CymR is a bacterial transcriptional regulator of the helix-turn-helix family. The site of interest was a largely helical surface, rich in leucine, valine and alanine, with scattered charged residues and a contribution from the N-terminal tail.

The target sequence was: MPRLSDKSLLAIAAVVDVALHARGMPVAAKALAARHELPPRHLEPVLQALVHAGVLKGVRGPRGGYELARERRRITVAEVVRVVEAESDEALDSFPPIVRDIVQPAVAEAERAFEAALDAVTVEDLCRSAAQNTLRKGLPEGIDFTI

The starting design, an 83-residue minibinder, was: DDDDDDDDDDDDDDDFIRLIFYLIQAAEEAQAIIKWIMKLAKNNGDGNGDDRKKYKKAYKKAKKAADNLIKALIDIIKERRRS

Structure prediction before any mutation:
Amino acid sequence: MPRLSDKSLLAIAAVVDVALHARGMPVAAKALAARHELPPRHLEPVLQALVHAGVLKGVRGPRGGYELARERRRITVAEVVRVVEAESDEALDSFPPIVRDIVQPAVAEAERAFEAALDAVTVEDLCRSAAQNTLRKGLPEGIDFTI
Amino acid sequence: DDDDDDDDDDDDDDDFIRLIFYLIQAAEEAQAIIKWIMKLAKNNGDGNGDDRKKYKKAYKKAKKAADNLIKALIDIIKERRRS
């Protein structure tokens, strides 16, 4: 089912946060959790899944943390969702034939359409939107990627 | 001489109906989240009408597929209530 669970939303936020804040130094999980008021215990499995799938990479050491493993224009939202939804372990038990034969094909078709829509959006697209919203909120200038 | 224990097992029917309503709710939540993501991506495409059309087309396809799923699920519930 193409449900954007809390885990998927957290994964998207984490990847965008790393893309925005890992400038010359990795983003520490503690800093990421603090920025989003997230429990660290909910964040860590998501970060590990993203590292395992090659979306993020971990950097060891006292200045360690997370960076993007690929360019943000090449990472789609669908890819990020797929990573954490593939690790969702809701084994589909054997349901009645009407679920298997009628409901599941309809769900699969909807899933394909949702993934195609999310494939149209990249991490770069979300980063640009987040930067614009930050500037529109009247935050002090301090982001050097603008001129 | 007691009554037999052939109570109807409506538990399976209740679980099936709960699954159907859960899938309807999940499809509606997914549509809302995809719309939110497309709105965020569209804001970055100011001055580029092709990007806006691309995002709207993708959202429209996803919404139509979700609407079709919800309709199919409702039809299943209606058919079962007639039985």

Two binder helices joined by a loop lay across this site, reaching from the target's Phe95 and Ile98, past Phe114, to Asp125 and Ser129. All structures and binding effects here were computed rather than measured, and may be mistaken. Each variant was built on and compared with the best design so far, the reference.

We first examined leucine in place of Ala72, in the binder's second helix. Predicted binding was enhanced. The alanine had no lasting contact, whereas leucine reached the target's Ile102, suggesting that the longer side chain covered an unused hydrophobic spot. The binder's Trp36 also met target Leu135. This variant became the reference.

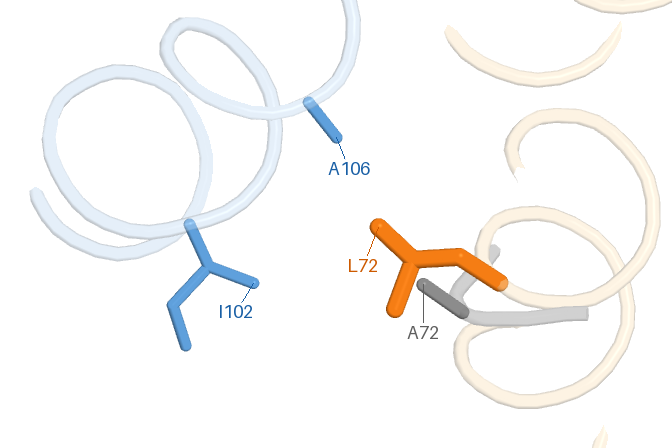
Leucine in place of Ala72 near target Ile102 and Ala106, with the old side chain gray, the new one orange and the target's residues blue. In every panel, a dashed line is a polar contact in that particular model; the discussion ignores those that don't recur across predictions.

With serine in place of Lys39, in the first helix, the binder was expected to hold the target about as tightly as the reference did. Neither side chain engaged the target consistently, which probably explained the indifference. Lysine stayed.

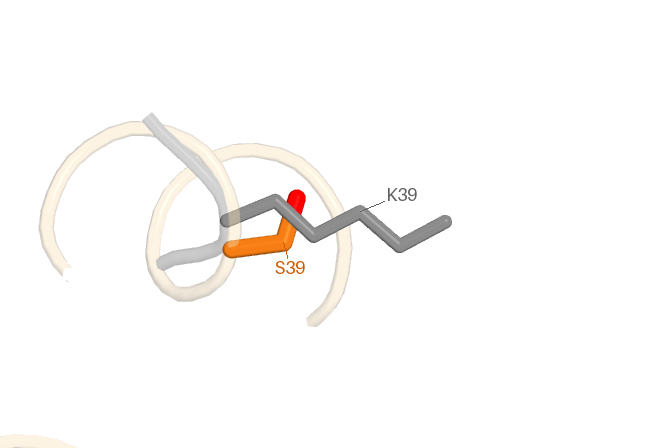
Serine in place of Lys39, with no target residue near enough to draw.

The model suggested that tyrosine in place of Leu19 and phenylalanine in place of Ile33, both in the first helix, left affinity higher than before. Tyrosine kept the target's Phe95 and exchanged Val99 for Glu90 and Leu92. Phenylalanine kept target Leu4 and exchanged Ile143 for Arg3, Ile12 and Val81. The broader rings may have filled these surfaces better, though neither could be credited alone. Both were carried forward.

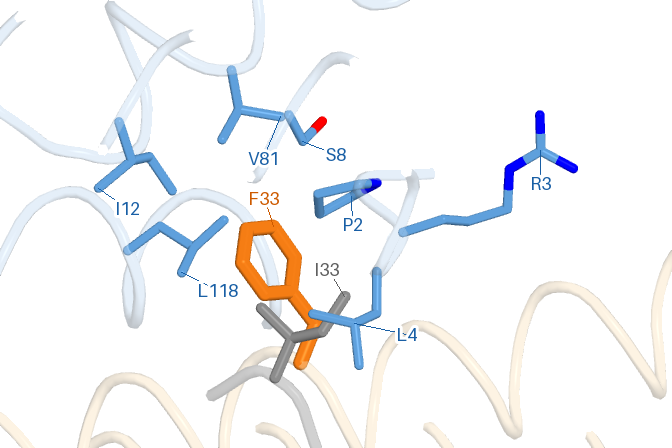
Phenylalanine in place of Ile33, among target Arg3, Leu4, Ile12 and Val81.

Against this reference, leucine in place of Tyr19 with glutamate in place of Ala62 was predicted to give a poorer binder. Leucine regained the target's Val99 but lost Glu90. Glutamate, in the second helix, lay against target Ala113, Phe114 and Ala117, nonpolar neighbours with little to offer a charge. Either mutation could have been responsible, and neither was kept.

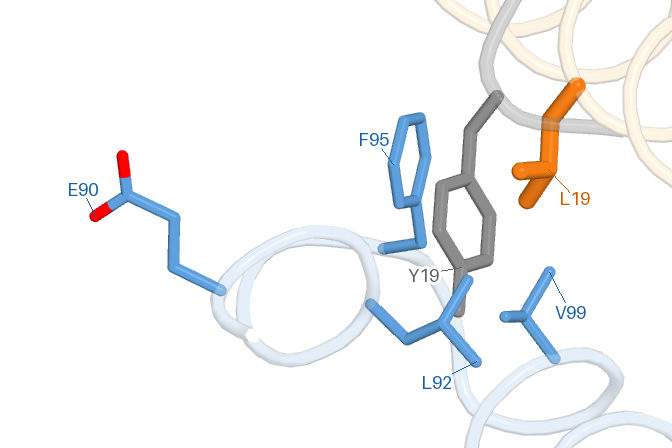
Leucine in place of Tyr19, beside target Glu90, Leu92, Phe95 and Val99.

Next we examined leucine in place of Phe16, in the first helix, with phenylalanine in place of Tyr55, in the second. Computed binding was essentially unaffected. Leucine only grazed the target's Phe95, Pro96, Ile98 and Val99, where the ring had rested. Phe55 lost the hydrogen bond to target Asp125 but still leaned on it and on Val121, so the hydroxyl appeared dispensable. The reference stood.

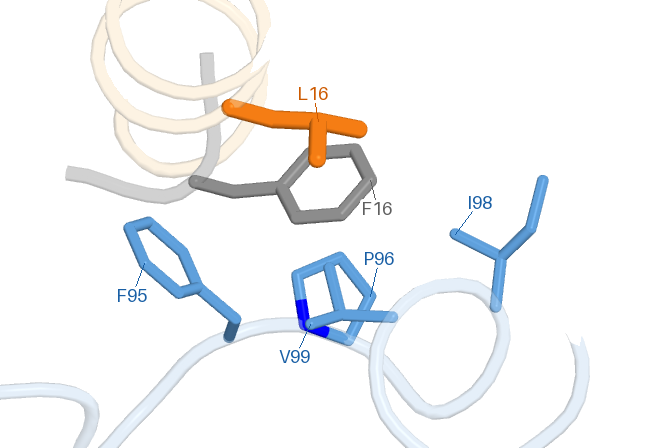
Leucine in place of Phe16, facing target Phe95, Pro96, Ile98 and Val99.

With asparagine in place of Tyr19 and glutamine in place of Leu40, the binder was expected to bind far less tightly. The short asparagine lost tyrosine's hold on target Glu90, Leu92 and Phe95. Glutamine, late in the first helix, preserved the backbone hydrogen bond to target Ser129 but moved from Leu126 to Leu135. Lost hydrophobic packing at either position was a plausible cause, and both mutations were dropped.

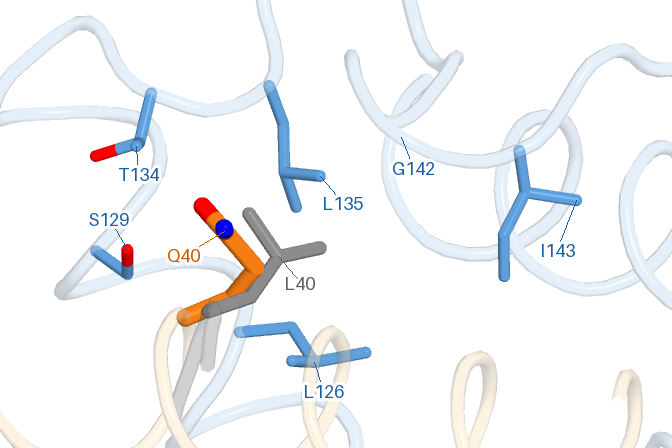
Glutamine in place of Leu40, near target Leu126, Ser129 and Leu135.

The model suggested that glutamate in place of Leu40 with arginine in place of Ala66, in the second helix, left affinity far lower. The original residues had touched the target's Leu126 and Phe114, respectively. The variant could not be placed reliably, so its contacts were unknown, but burying charges against such oily side chains was probably costly. It was discarded.

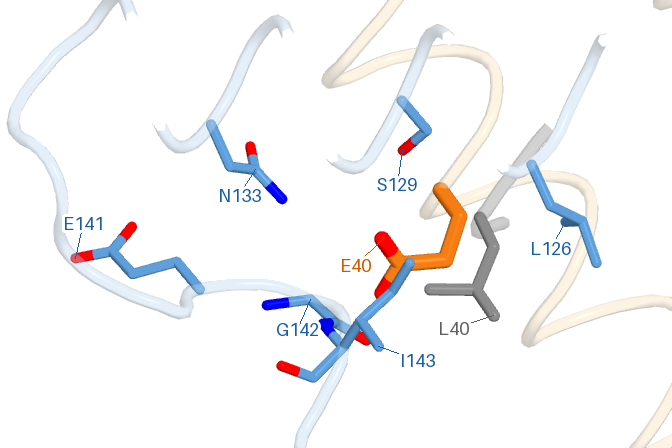
Glutamate in place of Leu40, overlaid on the reference's pose near target Leu126, Ser129 and Glu141.

Against the reference, valine in place of Ile37 with isoleucine in place of Leu73 was predicted to make a much poorer binder. In the first helix, Ile37 had nestled among target Val77, Leu118 and Val121; in the second, Leu73 had met target Val103. No trustworthy arrangement emerged to explain the loss. Both mutations preserved hydrophobicity, so length or branching may have mattered. Neither was retained.

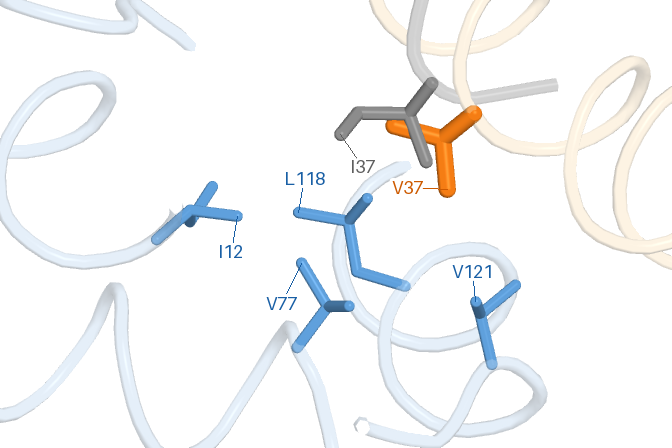
Valine in place of Ile37, with target Ile12, Val77, Leu118 and Val121.

We then examined tyrosine in place of Asp46, in the loop, with tryptophan in place of Leu69, in the second helix. Predicted binding was greatly diminished. Asp46 had lacked a regular partner, while Leu69 had fitted against target Met1, Ala106 and Val107. Tryptophan may have been too bulky there, although the modelled complex was too uncertain to show it. The pair was set aside.

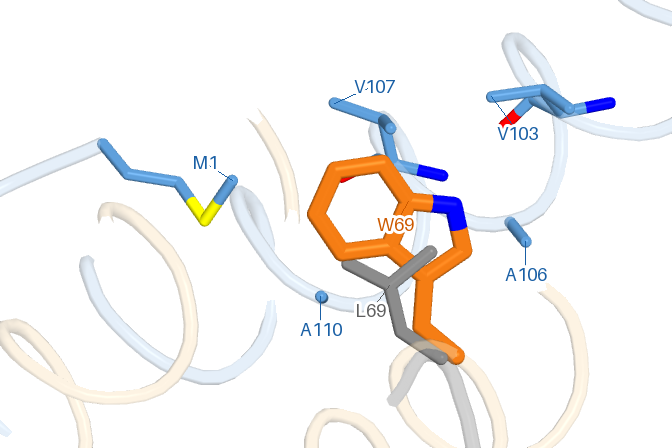
Tryptophan in place of Leu69, overlaid on the reference's pose beside target Met1, Ala106 and Val107.

With arginine in place of Glu29 and methionine in place of Leu69, the binder was expected to bind about as tightly as before. Position 29, in the first helix, only brushed the target with either charge. Methionine kept target Met1 and Val107 and traded Ala106 for Ala110, so a flexible nonpolar chain seemed an adequate substitute. The reference was unchanged.

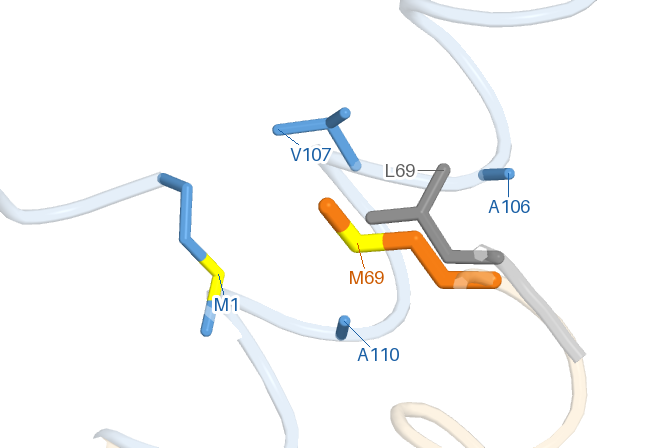
Methionine in place of Leu69, beside target Met1, Ala106, Val107 and Ala110.

The model suggested that glutamine in place of Asn43 left affinity about where it was. This loop asparagine had only skimmed the target's Ser129, and glutamine found no stable partner, so there was apparently little to lose. Asparagine remained.

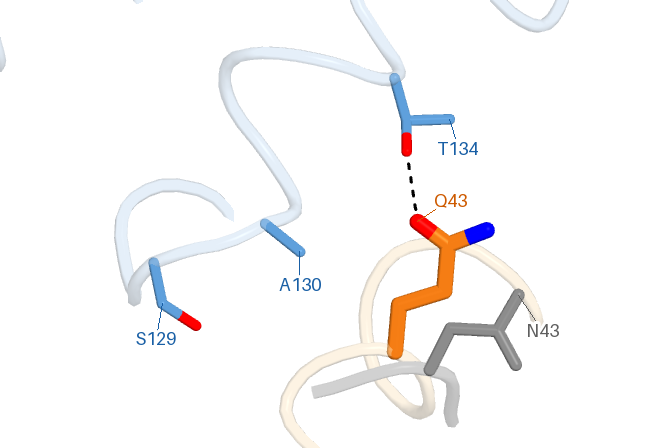
Glutamine in place of Asn43, near target Ser129, Ala130 and Thr134.

Against the reference, lysine in place of Ala30 together with lysine in place of Asp51 was predicted to give a better binder. In the first helix, Lys30 kept alanine's contact with target Phe114 and added a salt bridge to Glu85, as suits a hydrocarbon stem with a charged tip. In the second, Lys51 paired with target Asp125, where aspartate had made no lasting contact, though it also approached the positive Arg128. Either bridge might have supplied the gain. Both lysines entered the reference.

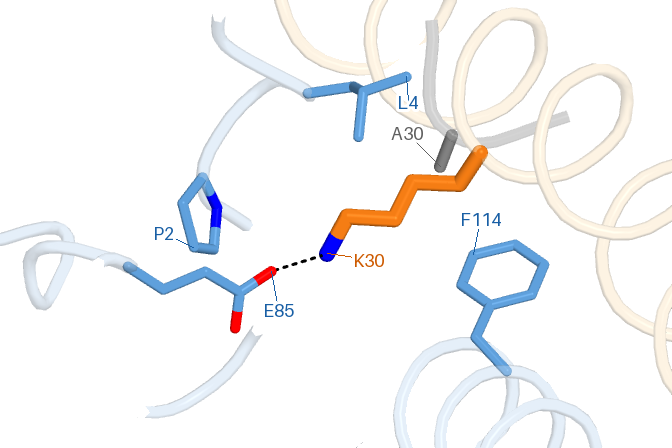
Lysine in place of Ala30, among target Pro2, Leu4, Glu85 and Phe114.

Next we examined glutamine in place of Phe21, in the first helix, and glutamine in place of Ser83, at the C-terminus. Modelled binding was much the same, in keeping with positions that had no persistent target contact before or after. Neither mutation was adopted.

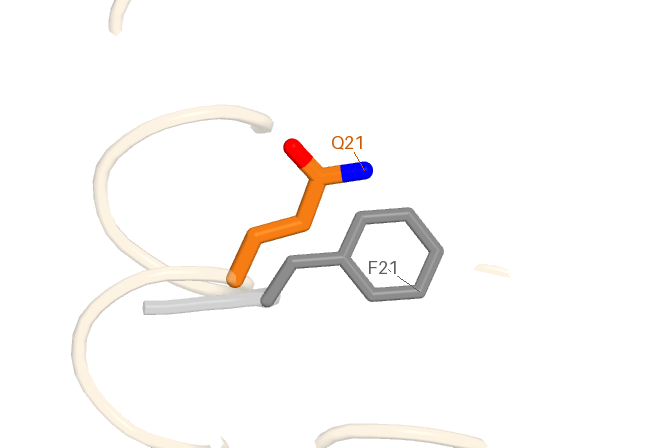
Glutamine in place of Phe21, with no target residue within drawing range.

With tyrosine in place of Phe16, the binder was expected to bind roughly as tightly as the reference. Both rings covered the target's Phe95, Pro96, Ile98 and Val99, and the added hydroxyl seemed to contribute little. Phenylalanine stayed.

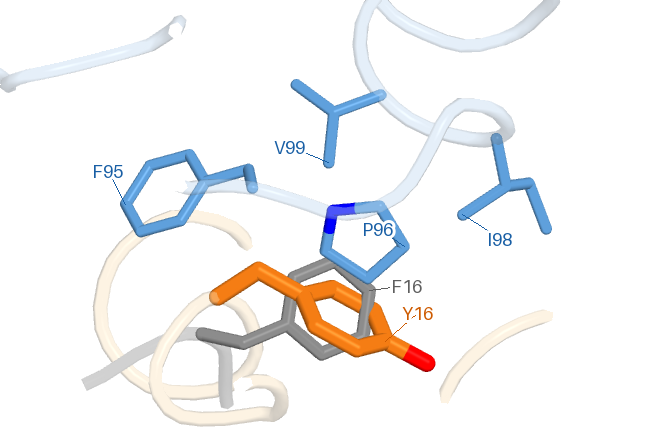
Tyrosine in place of Phe16, against target Phe95, Pro96, Ile98 and Val99.

The model suggested that aspartate in place of Glu29 with tyrosine in place of Leu73 left affinity far lower. Glu29 by now formed a salt bridge with target Arg3, and aspartate preserved it. Tyrosine, however, lost leucine's contact with target Val103. A poor fit of the large ring seemed the likelier cause, though it was not tested alone. The variant was rejected.

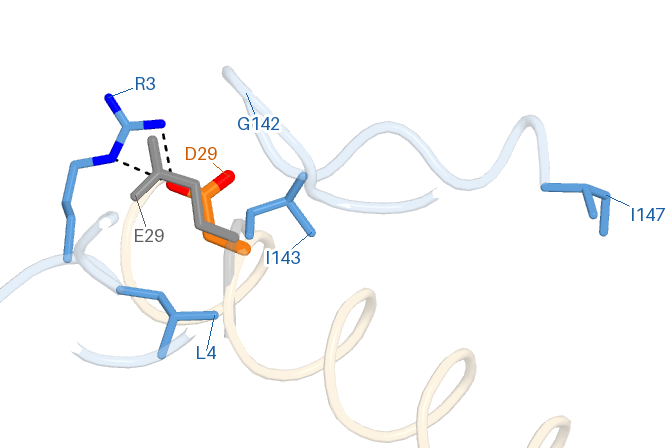
Aspartate in place of Glu29, near target Arg3, Leu4 and Ile143.

Against the reference, tyrosine in place of Phe16, now with aspartate in place of Asn44, was predicted to leave binding essentially unchanged. The ring let go of target Phe95 but retained Pro96, Ile98 and Val99. In the loop, neither residue at position 44 held the target steadily, so the new charge probably mattered little. The reference stood.

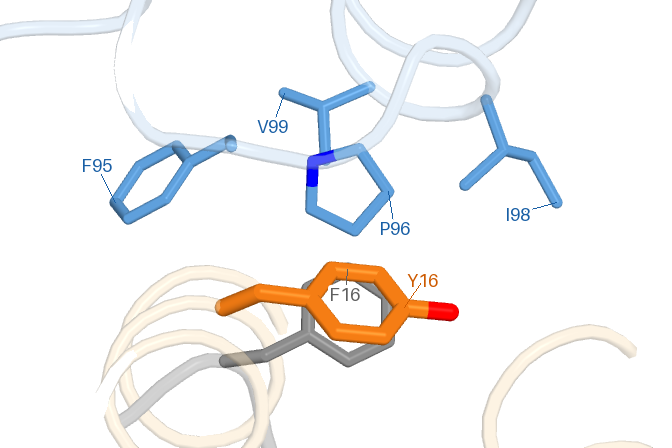
Tyrosine in place of Phe16, shown with target Phe95, Pro96, Ile98 and Val99.

We also examined arginine in place of Tyr19 with phenylalanine in place of Tyr55. Predicted binding was largely unaffected. Arginine left target Glu90 and Leu92 but kept Phe95, reached Ala91 and hydrogen-bonded to Ser94, perhaps an even trade. Phe55 again lay against target Val121 and Asp125 without the hydrogen bond. Neither mutation was taken up.

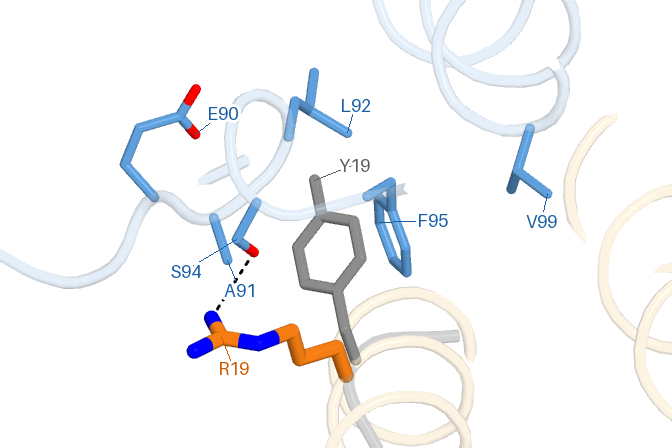
Arginine in place of Tyr19, near target Glu90, Ala91, Leu92, Ser94 and Phe95.

The best design therefore carried tyrosine in place of Leu19, lysine in place of Ala30, phenylalanine in place of Ile33, lysine in place of Asp51 and leucine in place of Ala72. It was predicted to bind far better than the start, with a confidently modelled interface.

Its sequence was: DDDDDDDDDDDDDDDFIRYIFYLIQAAEEKQAFIKWIMKLAKNNGDGNGDKRKKYKKAYKKAKKAADNLIKLLIDIIKERRRS

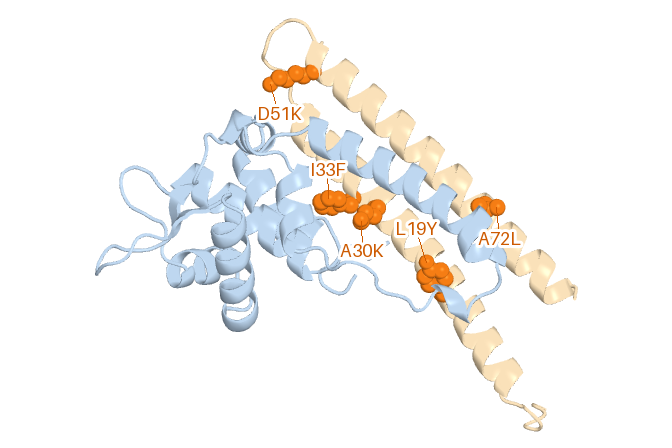
The whole final complex, with the target pale blue, the binder pale orange and the side chains that differ from the start as orange spheres.

So what did CymR want from a binder? The predictions favored a closely fitted hydrophobic face. On the first helix, aromatic Phe33 met target Leu4, Ile12 and Val81, while Ile34, Ile37 and Met38 covered the target's surface from Phe114 to Val121. On the second, small Ala62 and Ala66 faced target Phe114, and Leu69, Leu72 and Leu73 followed the target's helix from Ile102 to Ala110. Position 19 did best with a long side chain, tyrosine or arginine, against target Phe95. Lysines at 30 and 51 were favored as a pair, opposite target Glu85 and Asp125.

The binder tolerated leucine or tyrosine at 16, phenylalanine at 55, methionine at 69, and mutations at positions with little target contact. The warnings were less certain, because each came from paired mutations. With that caution, the predictions argued against charges at 62 or 66, polar replacements for Leu40, a short polar residue at 19, bulky rings at 69 or 73, and even modest changes of shape at 37 or 73.